# Reading a nanobody's grip on UspA, one swap at a time

The target, a universal stress protein UspA from Halobacteria: MKFLVAVDGSEESENALAYAADIADAMDGSITIVYAADPTVRDEGGDEPNVSLWDADRRLTLESVADVEQRGLDLLEDAADFAAELGQDVEVELLYGDPVTEISDYADEKGFDAIFVGHRGRSERTDAMVGSVAKSIVERATIPVTVVR
The starting binder, a nanobody of 124 residues: EVQLVESGGGLVRAGGSLRLSCAASLRSYRTVILLRGWFRQDPGKEREFVAAIKRKDGSTSYPDSVKGRFTISKDNARNAVYLQMNNLKPEDTAVYYCAVSSSISIKESSFNYWGQGTQVTVSS

Folding the sequences together gives this model.
Amino acid sequence: MKFLVAVDGSEESENALAYAADIADAMDGSITIVYAADPTVRDEGGDEPNVSLWDADRRLTLESVADVEQRGLDLLEDAADFAAELGQDVEVELLYGDPVTEISDYADEKGFDAIFVGHRGRSERTDAMVGSVAKSIVERATIPVTVVR
Amino acid sequence: EVQLVESGGGLVRAGGSLRLSCAASLRSYRTVILLRGWFRQDPGKEREFVAAIKRKDGSTSYPDSVKGRFTISKDNARNAVYLQMNNLKPEDTAVYYCAVSSSISIKESSFNYWGQGTQVTVSS
Repeated sequence: MKFLVAVDGSEESENALAYAADIADAMDGSITIVYAADPTVRDEGGDEPNVSLWDADRRLTLESVADVEQRGLDLLEDAADFAAELGQDVEVELLYGDPVTEISDYADEKGFDAIFVGHRGRSERTDAMVGSVAKSIVERATIPVTVVR
Repeated sequence: EVQLVESGGGLVRAGGSLRLSCAASLRSYRTVILLRGWFRQDPGKEREFVAAIKRKDGSTSYPDSVKGRFTISKDNARNAVYLQMNNLKPEDTAVYYCAVSSSISIKESSFNYWGQGTQVTVSS
């Protein structure tokens, strides 16, 4: 079985990865870890994208995009290191766009059997038991989704 | 997709040195590469892991057979990886392959893309 684990650097996503690792170990399953980098959304609160000075600094714009990409790769590599400590050799993938759309579509495109997500994302500011990203993935996905507390 | 091209192989006397290079042929794509490495193979044998270097912190891995004699390094600006081989022994004679992976595992099956190989021959 092929498991897709969505991470975002939060403790909740690490819990989802640990749970998926336990199941994969028991079932001799494989894990792919994904992170969705959304260049139109800022980490800490919806500031404009870094492309606002396009005419003046195209070189700076490209370096900004490269920095976002490198941070996503760092996050994925850290998650791979964590999975290795749990006995799982995982592959990783960096997606670009809205997490809900990109993760759900990637799972379908690559023929995954299940998706694992944390019950809340890093940027969610709600008291709800399940964050909006997790809920939306459950609603959109065509395969089993496990929301890990 | 990645195309990998090795260079720097050749004939050298025991105790000598060689430096292998591996350049990625640029196709302008977004394949995730977390690990770059080198393997080697004698005819009729399985490929043997030689060296790997991680993307983020540059940490390296070597088997005991080459540790202390071989050094892997990378040049991000040139999209290249190198293998410095010192104090070469006849046992180091093999075809050397460059490989890359979207995982951090050094298992051969975890490497997604492979070069065509370059011959290294160490004479007595």

What does the binder face? On the target, one helix offers Q70, L73, D74, E77, D78, A80, D81 and A84. Beside it lies a strand with E91, V92, E93, L94 and Y96, and a loop contributes D89 and V90. Much of this surface is acidic, with a few greasy residues set among the charges.

How does the starting nanobody meet it? From CDR1, V32 and L34 rest against the greasy residues. From CDR2, K54, R55 and K56 form salt bridges with the helix acids, while D57 sits uncomfortably near E77, a like charge. From CDR3, S102 pairs backbone to backbone with V92, I104 touches A80 and D81, and K107 forms a salt bridge with D89.

Both the structures and the outcomes below are computed, not measured: each verdict on binding is a prediction drawn from how a modelled interface scores. Residues are numbered sequentially along each chain, not by an antibody scheme. Each candidate is built on the best design so far and compared with it.

## 1. R55L

Q: R55 sits in CDR2, facing the target's helix. Would the R55L variant bind the target weaker than the best design so far, or stronger?

A: Weaker, most likely, and by a large predicted margin, so the starting design stays. R55 hydrogen-bonds to Q70, forms salt bridges with D74 and E77, and lies against L73 and D74. The model finds no reliable placement for L55. A likely reason is charge: leucine cannot answer two acids.

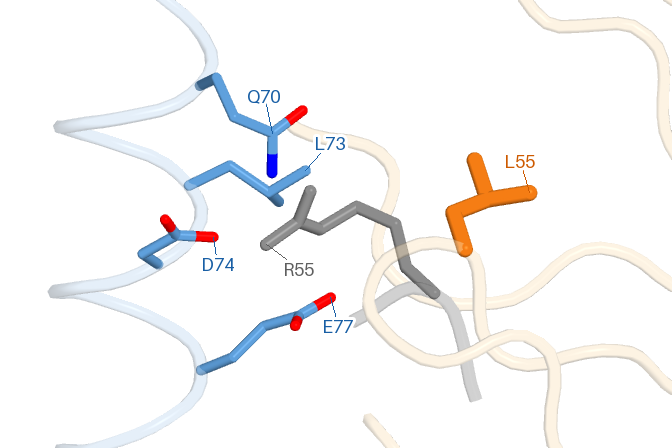
Close-up of R55L, with the old side chain in gray, the new one in orange and target residues Q70, L73, D74 and E77 in blue. Each close-up shows one of several predicted models, with close polar atoms joined by dashes; only those that persist from model to model count as bonds in the text.

## 2. S102W

Q: S102 sits in CDR3, beside the target's strand. Would the S102W variant outcompete the best design so far for the target?

A: No, plausibly it would lose; the prediction is plainly worse, and the swap is dropped. The backbone pairing with the target's V92 survives, and W102 even gains contact with E91. Meanwhile the neighboring S103 loses its own contact with E91. Perhaps so large a side chain crowds this part of the loop, costing more than its new contact returns.

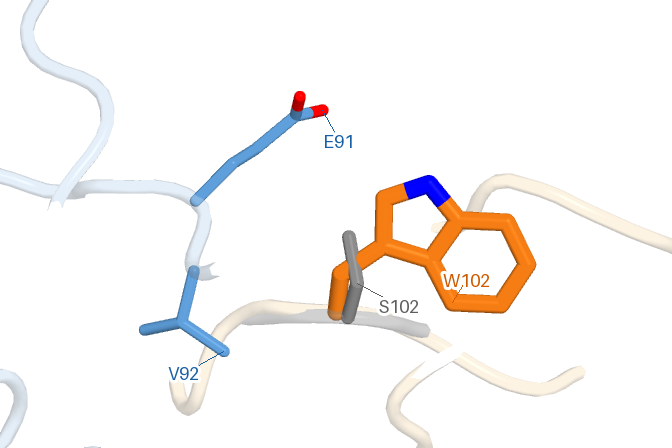
Close-up of S102W beside target residues E91 and V92.

## 3. V32T

Q: V32 sits in CDR1, against both helix and strand. Can V32T be regarded as beneficial for engagement of the target?

A: Yes, it is predicted to be beneficial, a plain improvement, and T32 is carried forward. V32 touches L73, V92, E93 and L94. T32 keeps V92 and E93, gives up L73, and hydrogen-bonds to the backbone of L94. K54 also gains contact with E77, while S105 loses a hydrogen bond to D89. The new polar contact may help, but with gains and losses mixed, the contacts do not fully explain the result.

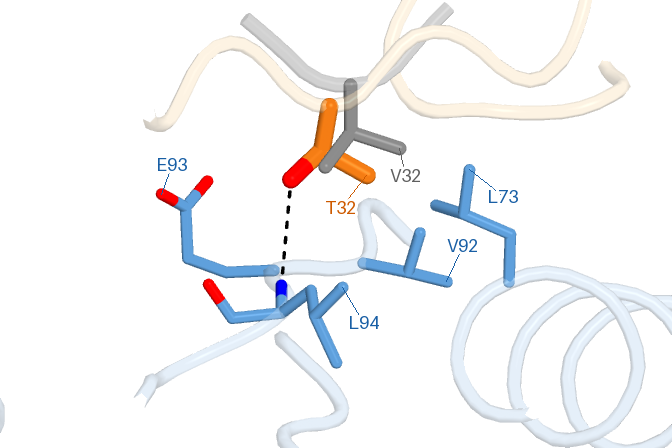
Close-up of V32T with target residues L73, V92, E93 and L94.

## 4. L34N

Q: L34 is the other greasy CDR1 residue at the interface. Is L34N tolerated without loss of affinity?

A: No, predicted affinity is lost, and heavily; L34 stays. Leucine here lies against the target's E77 and V92. With asparagine, the model no longer places the side chain with confidence, so no replacement contacts can be read. Asparagine is polar, and it probably makes a poor substitute for leucine's nonpolar contact with V92.

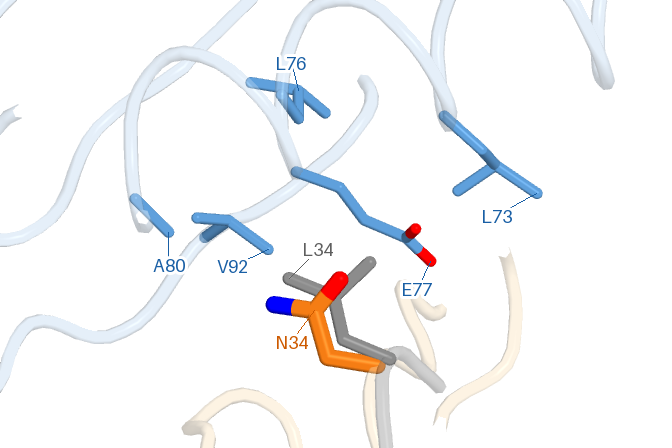
Close-up of L34N with target residues L73, L76, E77, A80 and V92.

## 5. R30V/L34R/K56Y/S102F

Q: This candidate changes two CDR1 residues, one in CDR2 and one in CDR3. Would the R30V/L34R/K56Y/S102F variant bind the target stronger than the best design so far, or weaker?

A: Weaker, most likely, and far weaker by prediction, so none of the four is kept. Before the swaps, R30 touches Y96, L34 touches E77 and V92, and S102 pairs with V92 through its backbone. K56 forms a salt bridge with D78, contacts D74 and E77, and hydrogen-bonds to E77 through its own backbone. None of the four new side chains is placed reliably. Losing the charge of K56 may contribute, but the swaps come together and the blame cannot be divided.

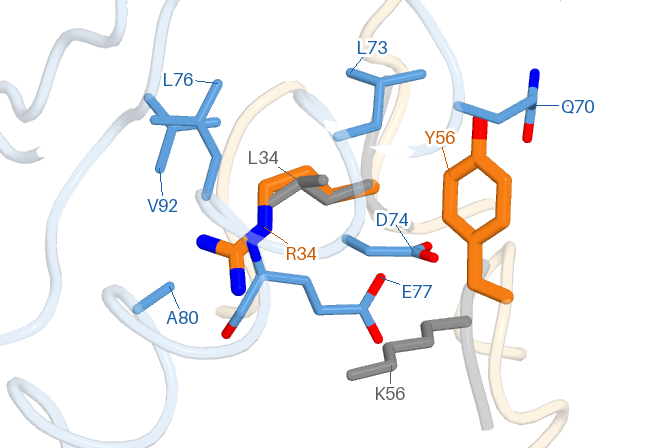
Close-up of K56Y and L34R, laid onto the earlier design's pose, with target residues Q70, L73, D74, L76, E77, A80 and V92.

## 6. Y29V

Q: Y29 sits in CDR1, at the margin of the interface. Would the Y29V variant outcompete the best design so far for the target?

A: Plausibly not; the two are predicted to be evenly matched, and Y29 stays. The tyrosine makes only slight contact with the target's E69 and Y96, and V29 makes no lasting contact at all. With so little touching the target beforehand, there is probably little to lose.

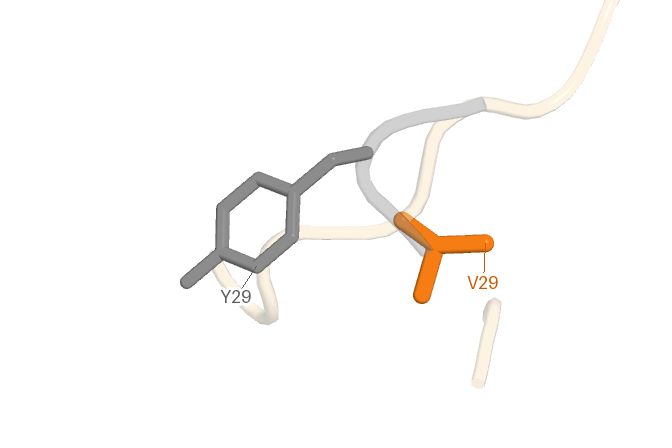
Close-up of Y29V, where no target residue is close enough to be drawn.

## 7. S110L

Q: S110 sits late in CDR3 and has no steady contact with the target. Can S110L be regarded as beneficial for engagement of the target?

A: Yes, it is predicted to be beneficial, again a plain improvement, and L110 joins T32 in the best design so far. The leucine now lies against D89 and E91, and K107 gains contact with D89 alongside its salt bridge. The larger side chain probably reaches target surface that serine leaves untouched.

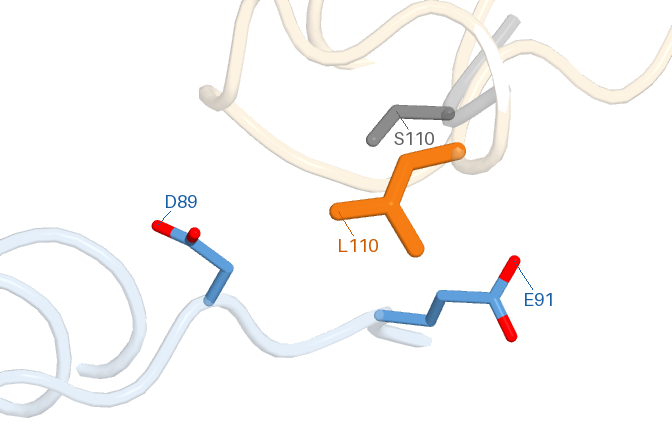
Close-up of S110L with target residues D89 and E91.

## 8. T32V

Q: This swap returns valine to position 32 in CDR1, now with L110 present. Is T32V tolerated without loss of affinity?

A: Yes, tolerated, with predicted affinity about unchanged; T32 stays. V32 recovers contact with L73 and keeps V92, E93 and L94, but gives up the hydrogen bond to the backbone of L94. R55 gains a hydrogen bond to the backbone of Q70. Greasy contact and polar contact seem to balance here, so threonine's earlier advantage may depend on the rest of the design.

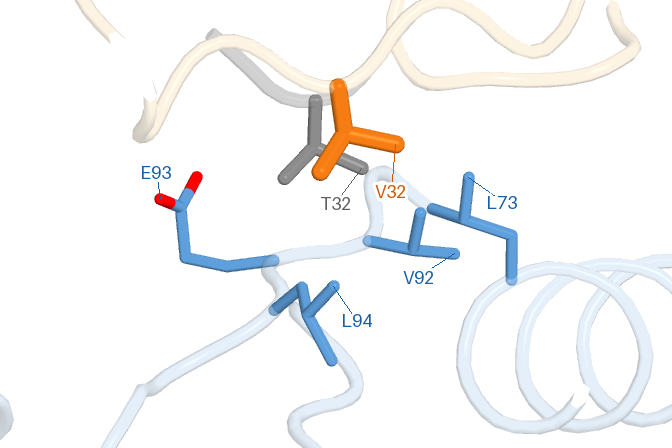
Close-up of T32V with target residues L73, V92, E93 and L94.

## 9. K54Y/K56Y/S105L/K107N

Q: Here two lysines in CDR2 change, along with a serine and a lysine in CDR3. Would the K54Y/K56Y/S105L/K107N variant bind the target weaker than the best design so far, or stronger?

A: Weaker, most likely, with a large predicted loss, and all four swaps are dropped. The lysines form salt bridges with target acids: K54 with D81, K56 with D78 and K107 with D89. S105 touches D89 as well. None of the replacements is placed with confidence. Removing three positive charges from an acidic site is a plausible cause, though this candidate cannot say which swap matters most.

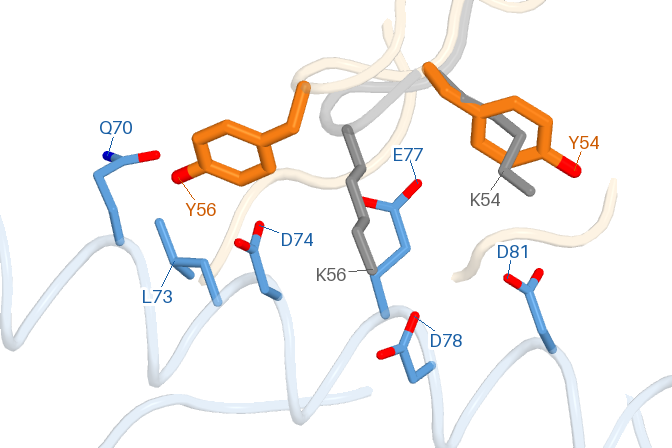
Close-up of K56Y and K54Y, laid onto the earlier design's pose, with target residues Q70, L73, D74, E77, D78 and D81.

## 10. S103Q

Q: S103 sits in CDR3, only grazing the target's V90 and E91. Would the S103Q variant outcompete the best design so far for the target?

A: No, plausibly it would lose, and by a wide predicted margin; S103 stays. Q103 itself makes firmer contact with V90 and E91. Around it, though, S105 and K107 lose their packing against D89, and L110 loses E91. The longer side chain may be disturbing its neighbors.

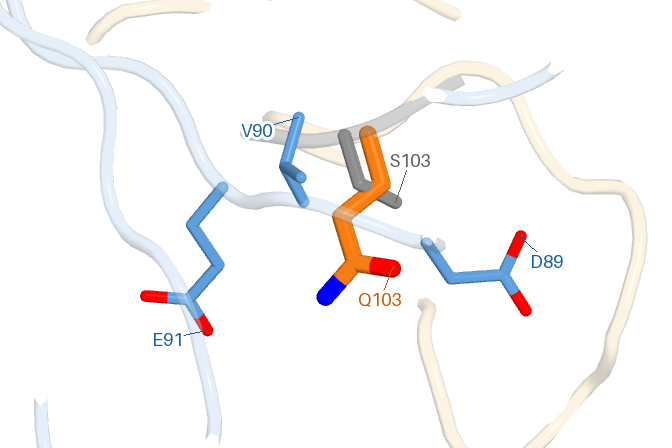
Close-up of S103Q with target residues D89, V90 and E91.

## 11. S103N

Q: Asparagine is shorter than glutamine. Can S103N be regarded as beneficial for engagement of the target?

A: No, it is predicted to be detrimental, again by a large margin, and serine is kept. N103 does gain something: contact with V90 and a hydrogen bond to that residue's backbone. Yet K107 loses its packing against D89, and L110 loses E91. As with glutamine, a side chain larger than serine seems to cost the loop more than it earns.

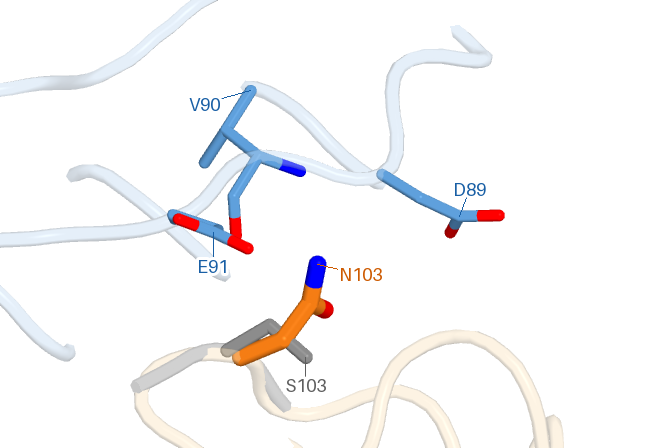
Close-up of S103N with target residues D89, V90 and E91.

## 12. K54Y

Q: K54 sits in CDR2, and here it changes alone. Is K54Y tolerated without loss of affinity?

A: No, predicted affinity is lost, plainly though not drastically, and K54 stays. The lysine's salt bridge with D81 disappears, and Y54 finds no steady contact of its own. K56 also loses its backbone hydrogen bond to E77, and L110 its contact with E91. The simplest reading is that an uncharged tyrosine cannot replace the attraction between lysine and an acid.

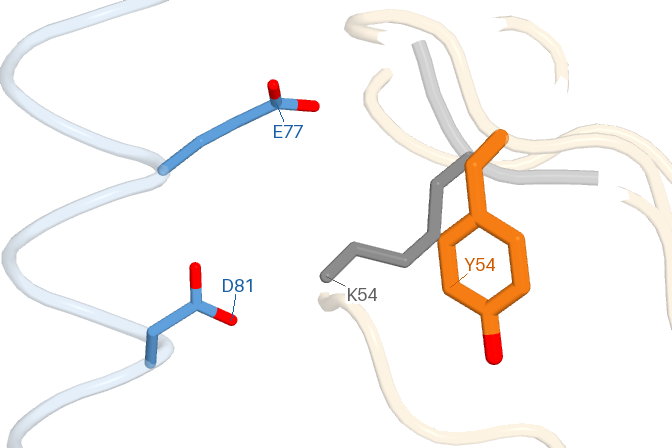
Close-up of K54Y with target residues E77 and D81.

## 13. L34I

Q: L34 in CDR1 now changes to another greasy residue of the same size. Would the L34I variant bind the target stronger than the best design so far, or weaker?

A: Probably neither; the prediction is roughly equal, and leucine stays. I34 keeps the contacts with E77 and V92. S103 adds a contact with E91 and a hydrogen bond to the backbone of V90, without a visible benefit overall. Similar size and greasiness probably explain why the exchange is so quiet.

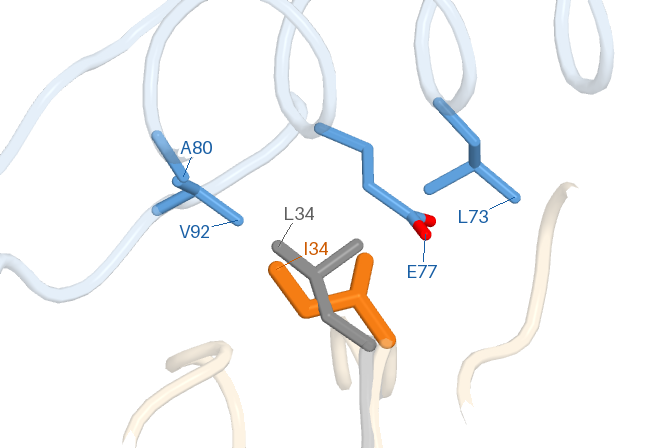
Close-up of L34I with target residues L73, E77, A80 and V92.

## 14. T32V/K54R/I104V/L110W

Q: One swap in CDR1, one in CDR2 and two in CDR3 arrive together. Would the T32V/K54R/I104V/L110W variant outcompete the best design so far for the target?

A: Plausibly not; the two are predicted to be evenly matched, and none of the swaps is carried forward. V32 trades the hydrogen bond to L94 for contact with L73 and L94. R54 keeps the salt bridge with D81 and adds one with E77. V104 keeps A80 but loses D81, while W110 adds V90 to D89 and E91. K107 loses its packing against D89. Gains and losses may cancel, but the separate effects stay hidden.

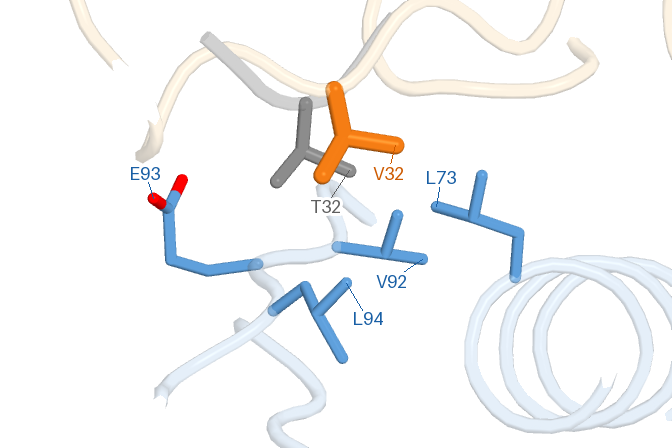
Close-up of T32V with target residues L73, V92, E93 and L94.

## 15. L34Y

Q: Position 34 in CDR1 is offered an aromatic residue. Can L34Y be regarded as beneficial for engagement of the target?

A: No, it is predicted to be detrimental, and severely so; leucine stays. Its contacts with E77 and V92 have no readable replacement, because the model gives Y34 no dependable placement. Tyrosine is bulkier than leucine and carries a polar hydroxyl, so it probably does not fit the same space.

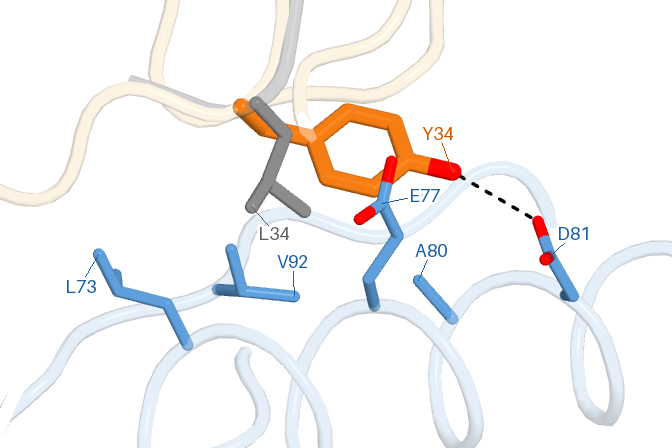
Close-up of L34Y with target residues L73, E77, A80, D81 and V92.

## 16. R30Y/K54R/S102N/K107R

Q: All three CDRs change here, with two lysines becoming arginines. Is R30Y/K54R/S102N/K107R tolerated without loss of affinity?

A: Yes, and predicted affinity even improves, plainly; all four swaps are carried forward. Y30 lies against Y96, where R30 only grazed E93. R54 forms salt bridges with both E77 and D81. N102 keeps the backbone pairing with V92, adds a side-chain hydrogen bond to that residue's backbone, and touches E91. R107 keeps the salt bridge with D89 but not the packing. The added polar and charged contacts may help, but no single swap can claim the gain.

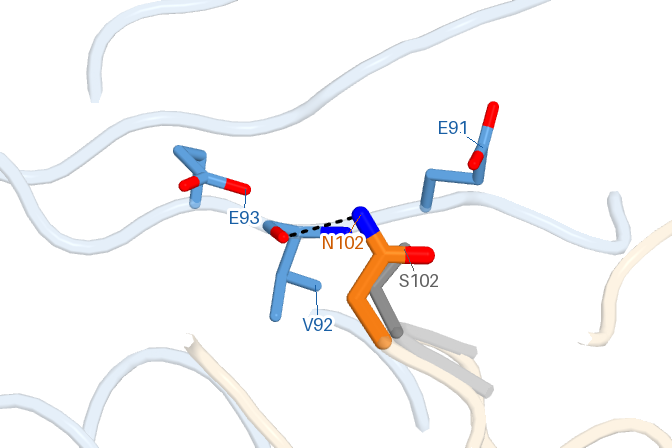
Close-up of S102N with target residues E91, V92 and E93.

## 17. R54F

Q: R54 sits in CDR2, facing the helix acids. Would the R54F variant bind the target weaker than the best design so far, or stronger?

A: Weaker, most likely, a plain predicted loss, and R54 stays. The salt bridges with E77 and D81 vanish, and F54 settles on nothing. K56 also loses its contact with D74 and its backbone hydrogen bond to E77. Phenylalanine has no charge to offer these acids, which probably accounts for much of the loss.

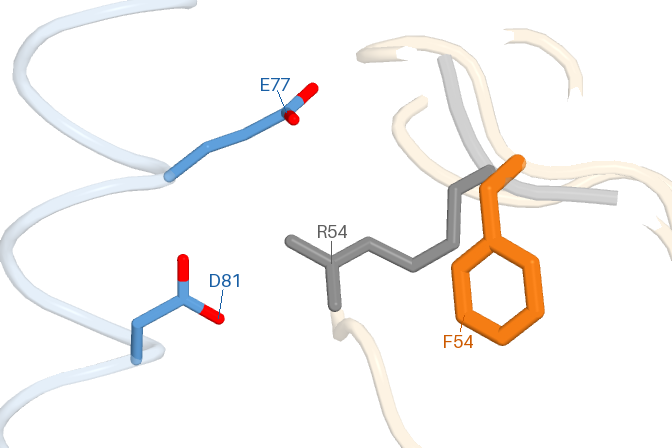
Close-up of R54F with target residues E77 and D81.

## 18. T32V/N102S/I104V/R107K

Q: One swap in CDR1 joins three in CDR3. Would the T32V/N102S/I104V/R107K variant outcompete the best design so far for the target?

A: No, plausibly it would lose; the prediction is plainly worse, and the swaps are dropped. V32 regains L73 but loses its hydrogen bond to L94. S102 keeps only the backbone pairing with V92, and V104 loses D81. K107 holds the salt bridge with D89 and packs there too. Elsewhere, S103 and S105 gain hydrogen bonds, to the backbone of V90 and to D89, and L110 trades E91 for D89. The lost contacts of N102 may matter, but the swaps are not separated.

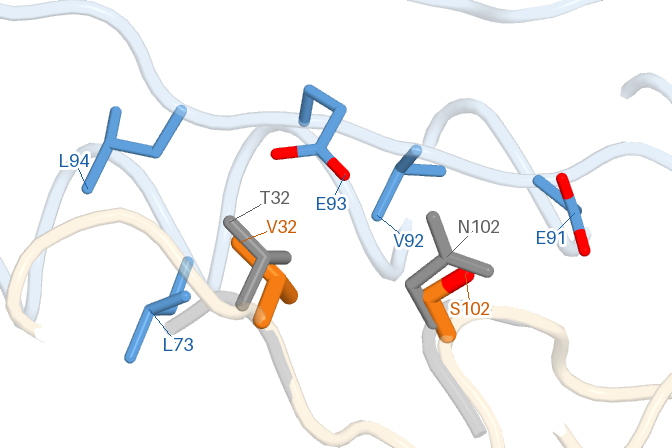
Close-up of T32V and N102S with target residues L73, E91, V92, E93 and L94.

## The design that remains

Which design leads at the end? It is candidate 16, which differs from the start by R30Y, V32T, K54R, S102N, K107R and S110L. It is predicted to bind far more strongly than the starting nanobody, though whether it binds in reality is unknown.

The final sequence: EVQLVESGGGLVRAGGSLRLSCAASLRSYYTTILLRGWFRQDPGKEREFVAAIRRKDGSTSYPDSVKGRFTISKDNARNAVYLQMNNLKPEDTAVYYCAVSNSISIRESLFNYWGQGTQVTVSS

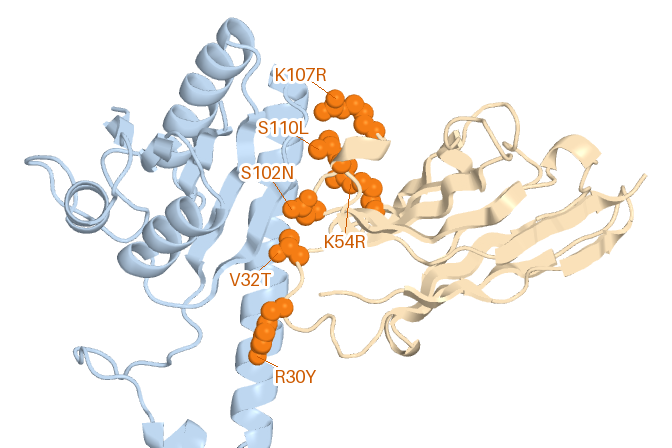
The whole final complex, with the target in pale blue, the binder in pale orange and the side chains that differ from the start as orange spheres.

## What does this target want from a binder?

First, the predictions favor positive charge facing the helix acids. Keep arginine at 55, where leucine fails badly. Keep lysine or arginine at 54, where tyrosine and phenylalanine each lose; which of the two is better was never isolated. K56 and the positive residue at 107 also form salt bridges, but their replacements were tried only in company, so keeping them is sensible rather than proven.

Second, they favor a compact greasy residue at 34, against E77 and V92. Leucine and isoleucine look equal, while asparagine and tyrosine lose heavily. Position 32 is more forgiving: threonine wins at first, yet valine later matches it.

Third, CDR3 wants careful sizing. Serine is favored at 103, since both larger polar residues lose heavily. At 102, tryptophan loses, while asparagine appears within a winning group. At 110, leucine improves on serine by reaching D89 and E91.

What should be avoided? Uncharged aromatics at 54, polar or bulky residues at 34, and added bulk at 103. What stays open? The separate worth of Y30, N102 and R107, and whether isoleucine at 104 truly beats valine.